# Designing a minibinder against FliJ

A phenylalanine lies on a helical face of FliJ, its aromatic ring in the company of tyrosines, leucines, glutamines and arginines. This flagellar protein from Corallincola is our target, and the binder is a 71-residue miniprotein with three helices.

Target sequence: MAKIEQLLLVAKLAEEEEQQAARLLKQAADRVMAEEQQETLLQQYRFDYLHQLRSRGNGGMGSAVYIQFQQFLERLDGVIVGQQQKISEARRAQIERKAQWDRSRQKRNAIDLLIEKSKAAKALKESRLEQKQADEFSSQQLVRRLMSARNS

Starting binder: MSAEERRERLRRLVRTFAALEGIDAEPYAGLDEDAADRVLRVLERFFSSGRPPNEEARAEVERLFEEIRRS

Every structure and outcome here reflects a computer model's judgment of the interface, with nothing measured at the bench. In each round, a script mutates the parent, meaning the best binder so far. Residues belong to the binder unless marked as FliJ's or the target's.

1. What does E8V+R15K+F47W do to the starting design? It is predicted to weaken binding. Helix 1 loses an acid and trades arginine for lysine, while helix 2 gains a larger ring. Neither design can be placed reliably on FliJ, so contacts cannot explain the difference. The start remains the parent.

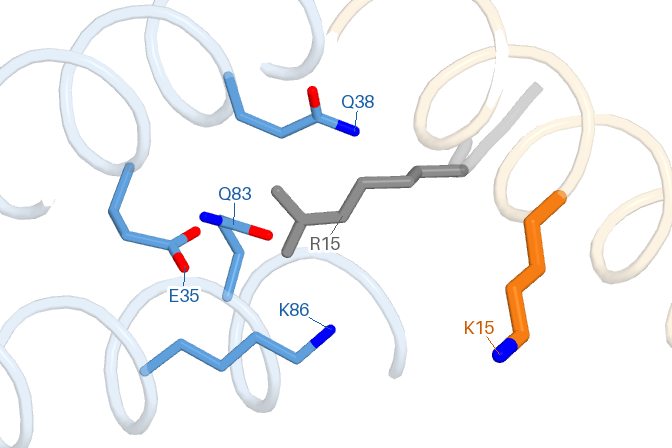
R15K is shown with target E35, Q38, Q83 and K86, with the old side chain gray, the new one orange and target residues blue. Each close-up shows one of several predicted models, with close polar atoms joined by dashes; only those that persist from model to model count as bonds in the text.

2. How does E8V+R12H fare? The modelled interface improves greatly, and this becomes the parent. The binder now has a defined position, with H12 on helix 1 hydrogen bonding to target Q38 and resting against target Q38, L41 and L42. Histidine's compact ring has polar edges and a flat face, which plausibly suits this mixed patch. V8 makes no consistent contact, though the two mutations are not tested separately.

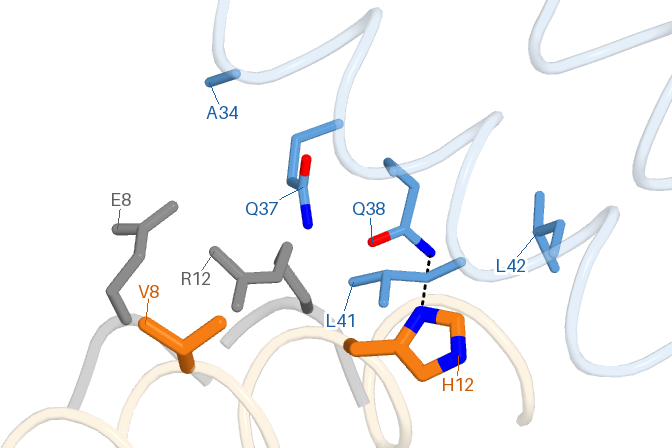
R12H and E8V appear with target A34, Q37, Q38, L41 and L42.

3. What follows from H12S+G50L+R58V? This variant is predicted to bind far more weakly and is dropped. S12 still hydrogen bonds to target Q38 but loses the ring's contact with the target leucines, a possible cause. L50 in the loop only grazes FliJ, as glycine did. V58 on helix 3 removes a positive charge near target R75, but any benefit is outweighed.

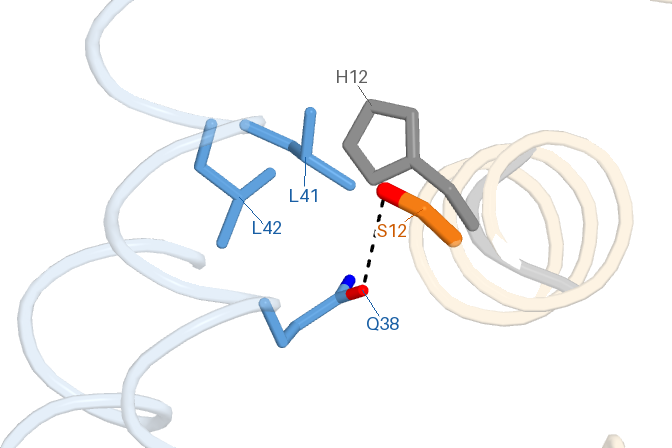
H12S is drawn beside target Q38, L41 and L42.

4. What about R51I alone? It is predicted to strengthen binding and is carried forward. R51, in the loop after helix 2, holds its positive charge close to target R56. Isoleucine instead nestles against target Y49, Q52 and F69. The gain probably comes from replacing repulsion with a nonpolar side chain that suits those aromatic rings.

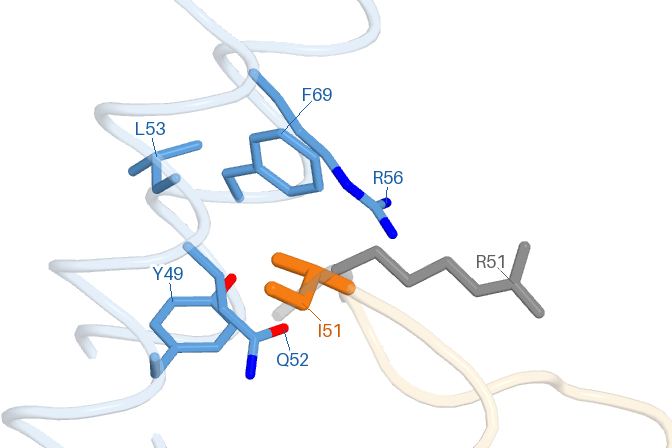
R51I is shown among target Y49, Q52, L53, R56 and F69.

5. Does D34E make a difference? Predicted binding is about the same, so the parent stays. Neither acid makes lasting contact with FliJ from this spot on helix 2. Elsewhere, P52 exchanges contact with target F69 for target Q68.

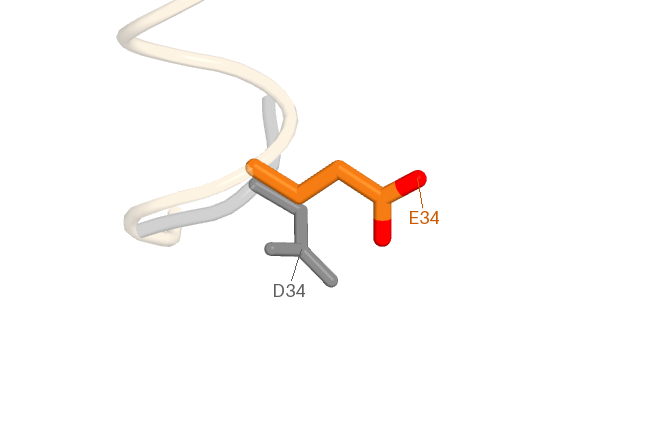
D34E is shown with no target residue close enough to draw.

6. Where does V8P+A19G+I51E lead? It underperforms badly in silico. On helix 1, P8 loses a glancing contact with target Q37, and G19 scarcely reaches target V79, against which alanine sat. E51 gives up isoleucine's contacts and only brushes target R56. Proline and glycine also tend to destabilize helices, so any of these mutations could contribute.

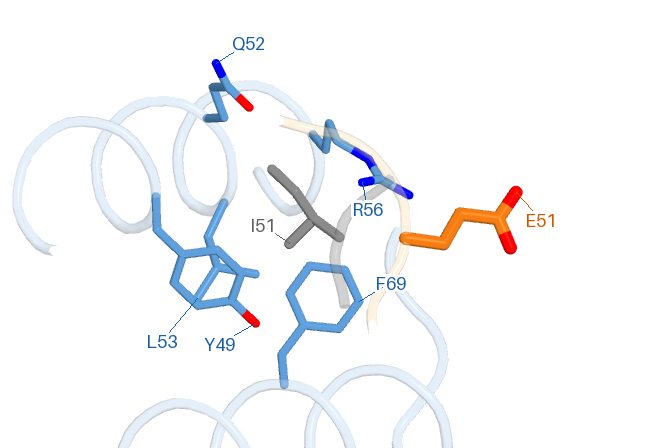
I51E appears with target Y49, Q52, L53, R56 and F69.

7. What happens with R15A+I51V+P53F? The modelled interface deteriorates sharply, leaving no reliable placement. In the parent, R15 forms a salt bridge with target E35 and a hydrogen bond with target Q83, while I51 meets target Y49, Q52 and F69, and P53 meets target F72. Losing those polar bonds or reshaping the loop could be responsible.

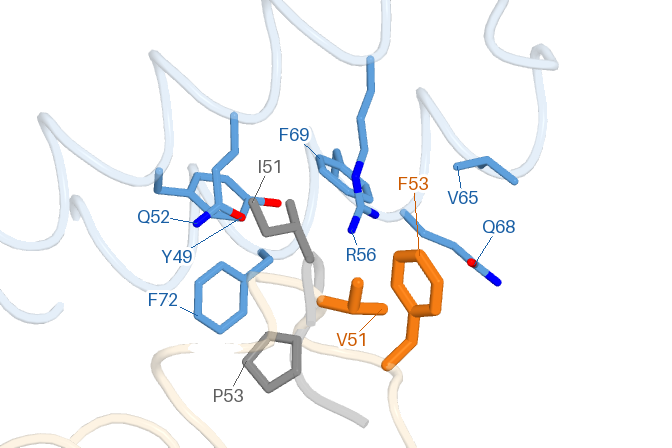
I51V and P53F are drawn with target residues including Y49, Q52, F69 and F72.

8. How does T16S+F47M compare with the parent? It is predicted to bind much more weakly, and its position on FliJ becomes uncertain. The parent's T16 hydrogen bonds to target Q38 and touches target L42, while F47 leans on target Y45. Serine keeps the hydroxyl but lacks the methyl, and methionine is nonpolar but has no ring, so shape may matter at either site.

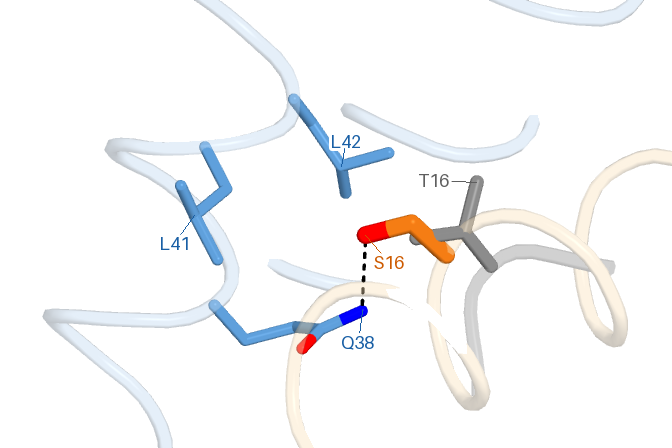
T16S is shown beside target Q38, L41 and L42.

9. What is the effect of P52E? It is predicted to weaken binding greatly. The loop proline lies against target F69 and F72, whereas glutamate forms a salt bridge with target R56. I51 gains contacts, but P53 loses target F72, and R15 comes near the like charge of target R31. The new ion pair apparently cannot replace the fit of prolines against aromatic rings.

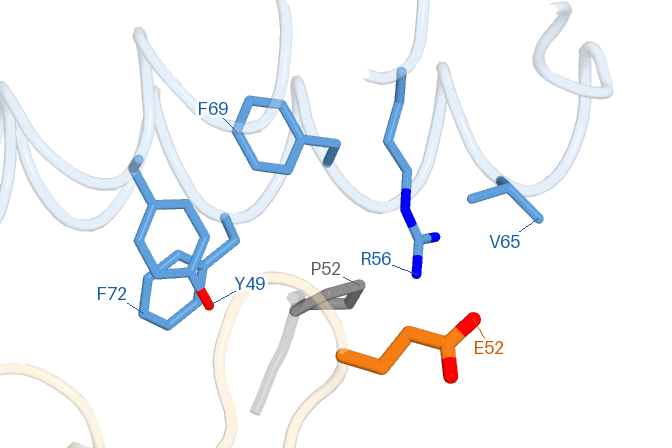
P52E appears with target Y49, R56, V65, F69 and F72.

10. What comes of A19R+I51S+P52Q? The variant falls far below the parent in silico, with no dependable binding arrangement. A long, charged side chain replaces the alanine next to target V79, and the loop residues facing target F69 turn polar. Crowding and lost nonpolar contact are both plausible causes.

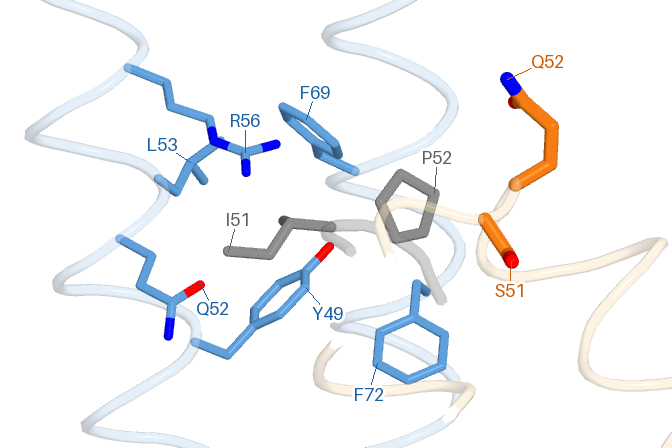
I51S and P52Q, with the variant laid onto the parent's pose, are shown with target Y49, Q52, L53, R56, F69 and F72.

11. How does the design respond to R15M+F47Y? Predicted binding is far weaker, and the model cannot settle on a placement. Methionine cannot make R15's salt bridge to target E35, and tyrosine adds a hydroxyl to the ring that meets target Y45. Their effects cannot be separated here.

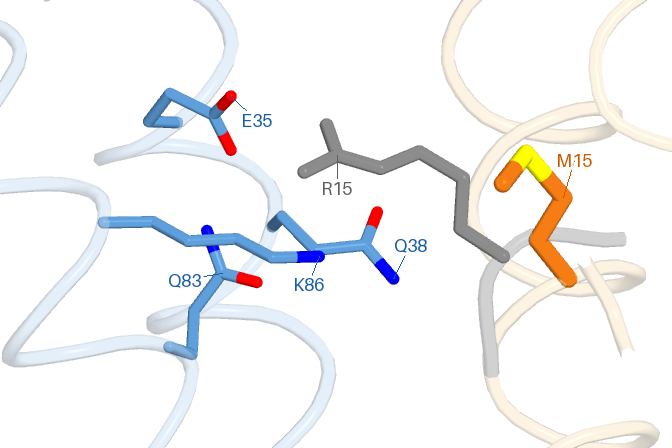
R15M is drawn with target E35, Q38, Q83 and K86.

12. What does A19V+L20T+E21R bring? The modelled interface deteriorates severely, and the binder's position is again unclear. In the parent, this stretch of helix 1 sets A19 against target V79 and L20 against target F72, R75 and V79, while E21 forms a salt bridge with target R75. The mutations add branching, shrink a nonpolar side chain and reverse a charge, any of which could spoil that fit.

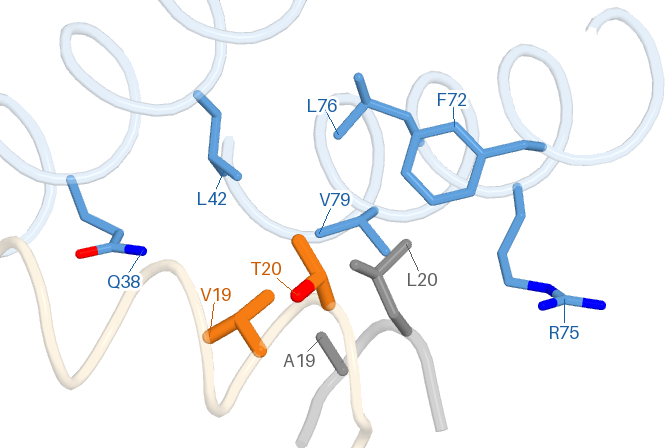
L20T and A19V appear with target Q38, L42, F72, R75, L76 and V79.

13. And L10Y+A35K? This pair is predicted to bind more tightly and becomes the parent. Neither position 10 on helix 1 nor position 35 on helix 2 consistently touches FliJ, before or after. P52 picks up target Q68, but it also does so in round 5 without benefit, so the contacts leave this gain unexplained.

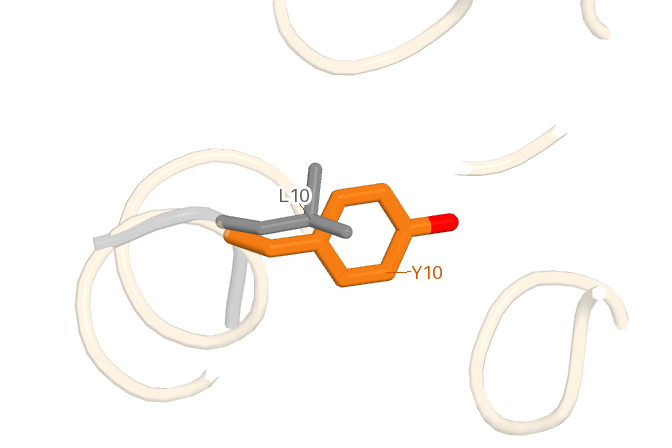
L10Y is shown with no target residue within drawing distance.

14. What does A19L do on its own? It is predicted to weaken binding drastically, with no trustworthy placement remaining. Alanine's methyl sits against target V79. Leucine is also nonpolar and comfortable in helices, so the likeliest problem is a lack of room.

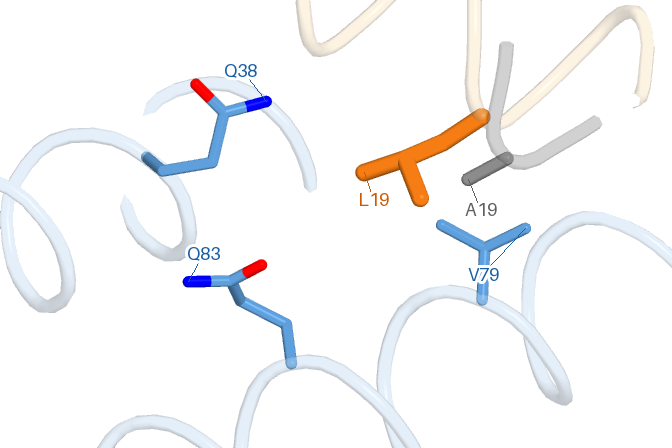
A19L is drawn near target Q38, V79 and Q83.

15. How does E21Y turn out? It underperforms the parent in silico. Tyrosine lies against target R75 but cannot reproduce glutamate's salt bridge, and P52 loses contact with target F72. An opposite charge seems to suit this arginine better than a ring does.

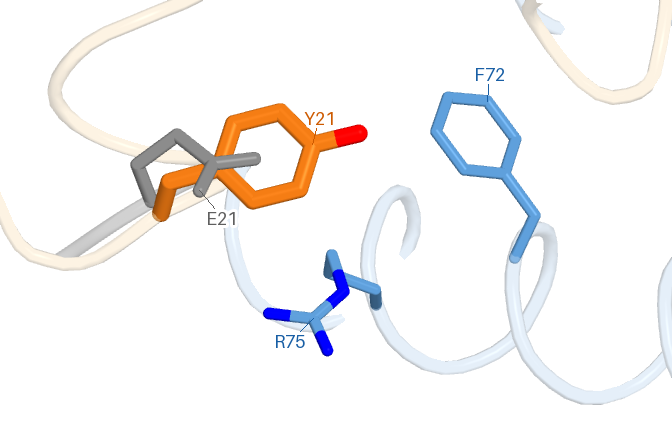
E21Y appears beside target F72 and R75.

16. What results from R15L+A29L+F46Y? The modelled interface improves, and the mutations are kept. L15 stays against target Q38, giving up both the salt bridge to target E35 and a like charge near target K86. R11 now pairs with target E35 and hydrogen bonds to the backbone of target A34, which may compensate. Y46 on helix 2 skims target F72, loop residue L29 makes no regular contact, and I51 adds contact with target R56. No single mutation can take the credit.

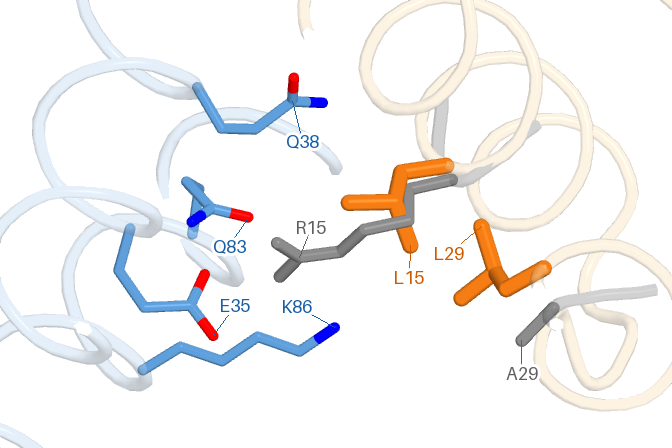
R15L and A29L are shown with target E35, Q38, Q83 and K86.

The best design comes from round 16 and carries E8V+L10Y+R12H+R15L+A29L+A35K+F46Y+R51I. It is predicted to bind far more tightly than the start, with a confidently modelled interface.

Final binder: MSAEERRVRYRHLVLTFAALEGIDAEPYLGLDEDKADRVLRVLERYFSSGIPPNEEARAEVERLFEEIRRS

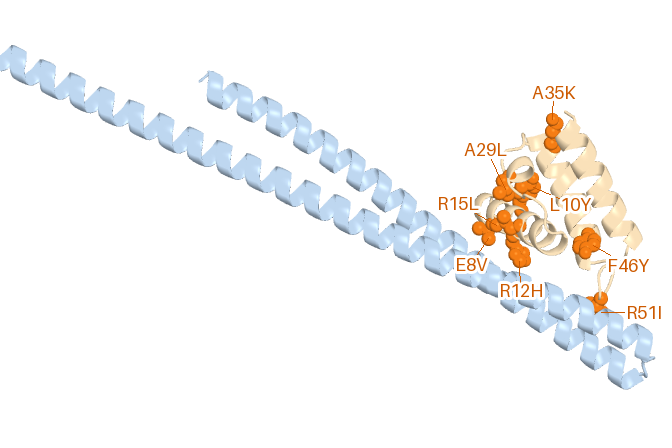
The whole final complex shows the target in pale blue and the binder in pale orange, with side chains that differ from the start as orange spheres.

So what does FliJ want from a binder? Along helix 1, the predictions favor side chains that combine hydrogen bonding with nonpolar contact, as H12 and T16 do around target Q38 and L42. V8 and L15 add contact with target Q37 and Q38, respectively. A small A19 and a larger, nonpolar L20 cover target V79. Opposite charges flank this strip, with R11 meeting target E35 and E21 meeting target R75.

On the target's aromatic patch, the predictions favor nonpolar partners: F47 against target Y45, I51 against target Y49 and F69, and P52 and P53 against target F72.

Single mutations argue against arginine at binder position 51, extra bulk at 19, losing the acid at 21, and trading the proline at 52 for a salt bridge. Combined mutations suggest, less firmly, avoiding polar residues at 51, smaller ones at 12, 16 and 20, and replacements for F47.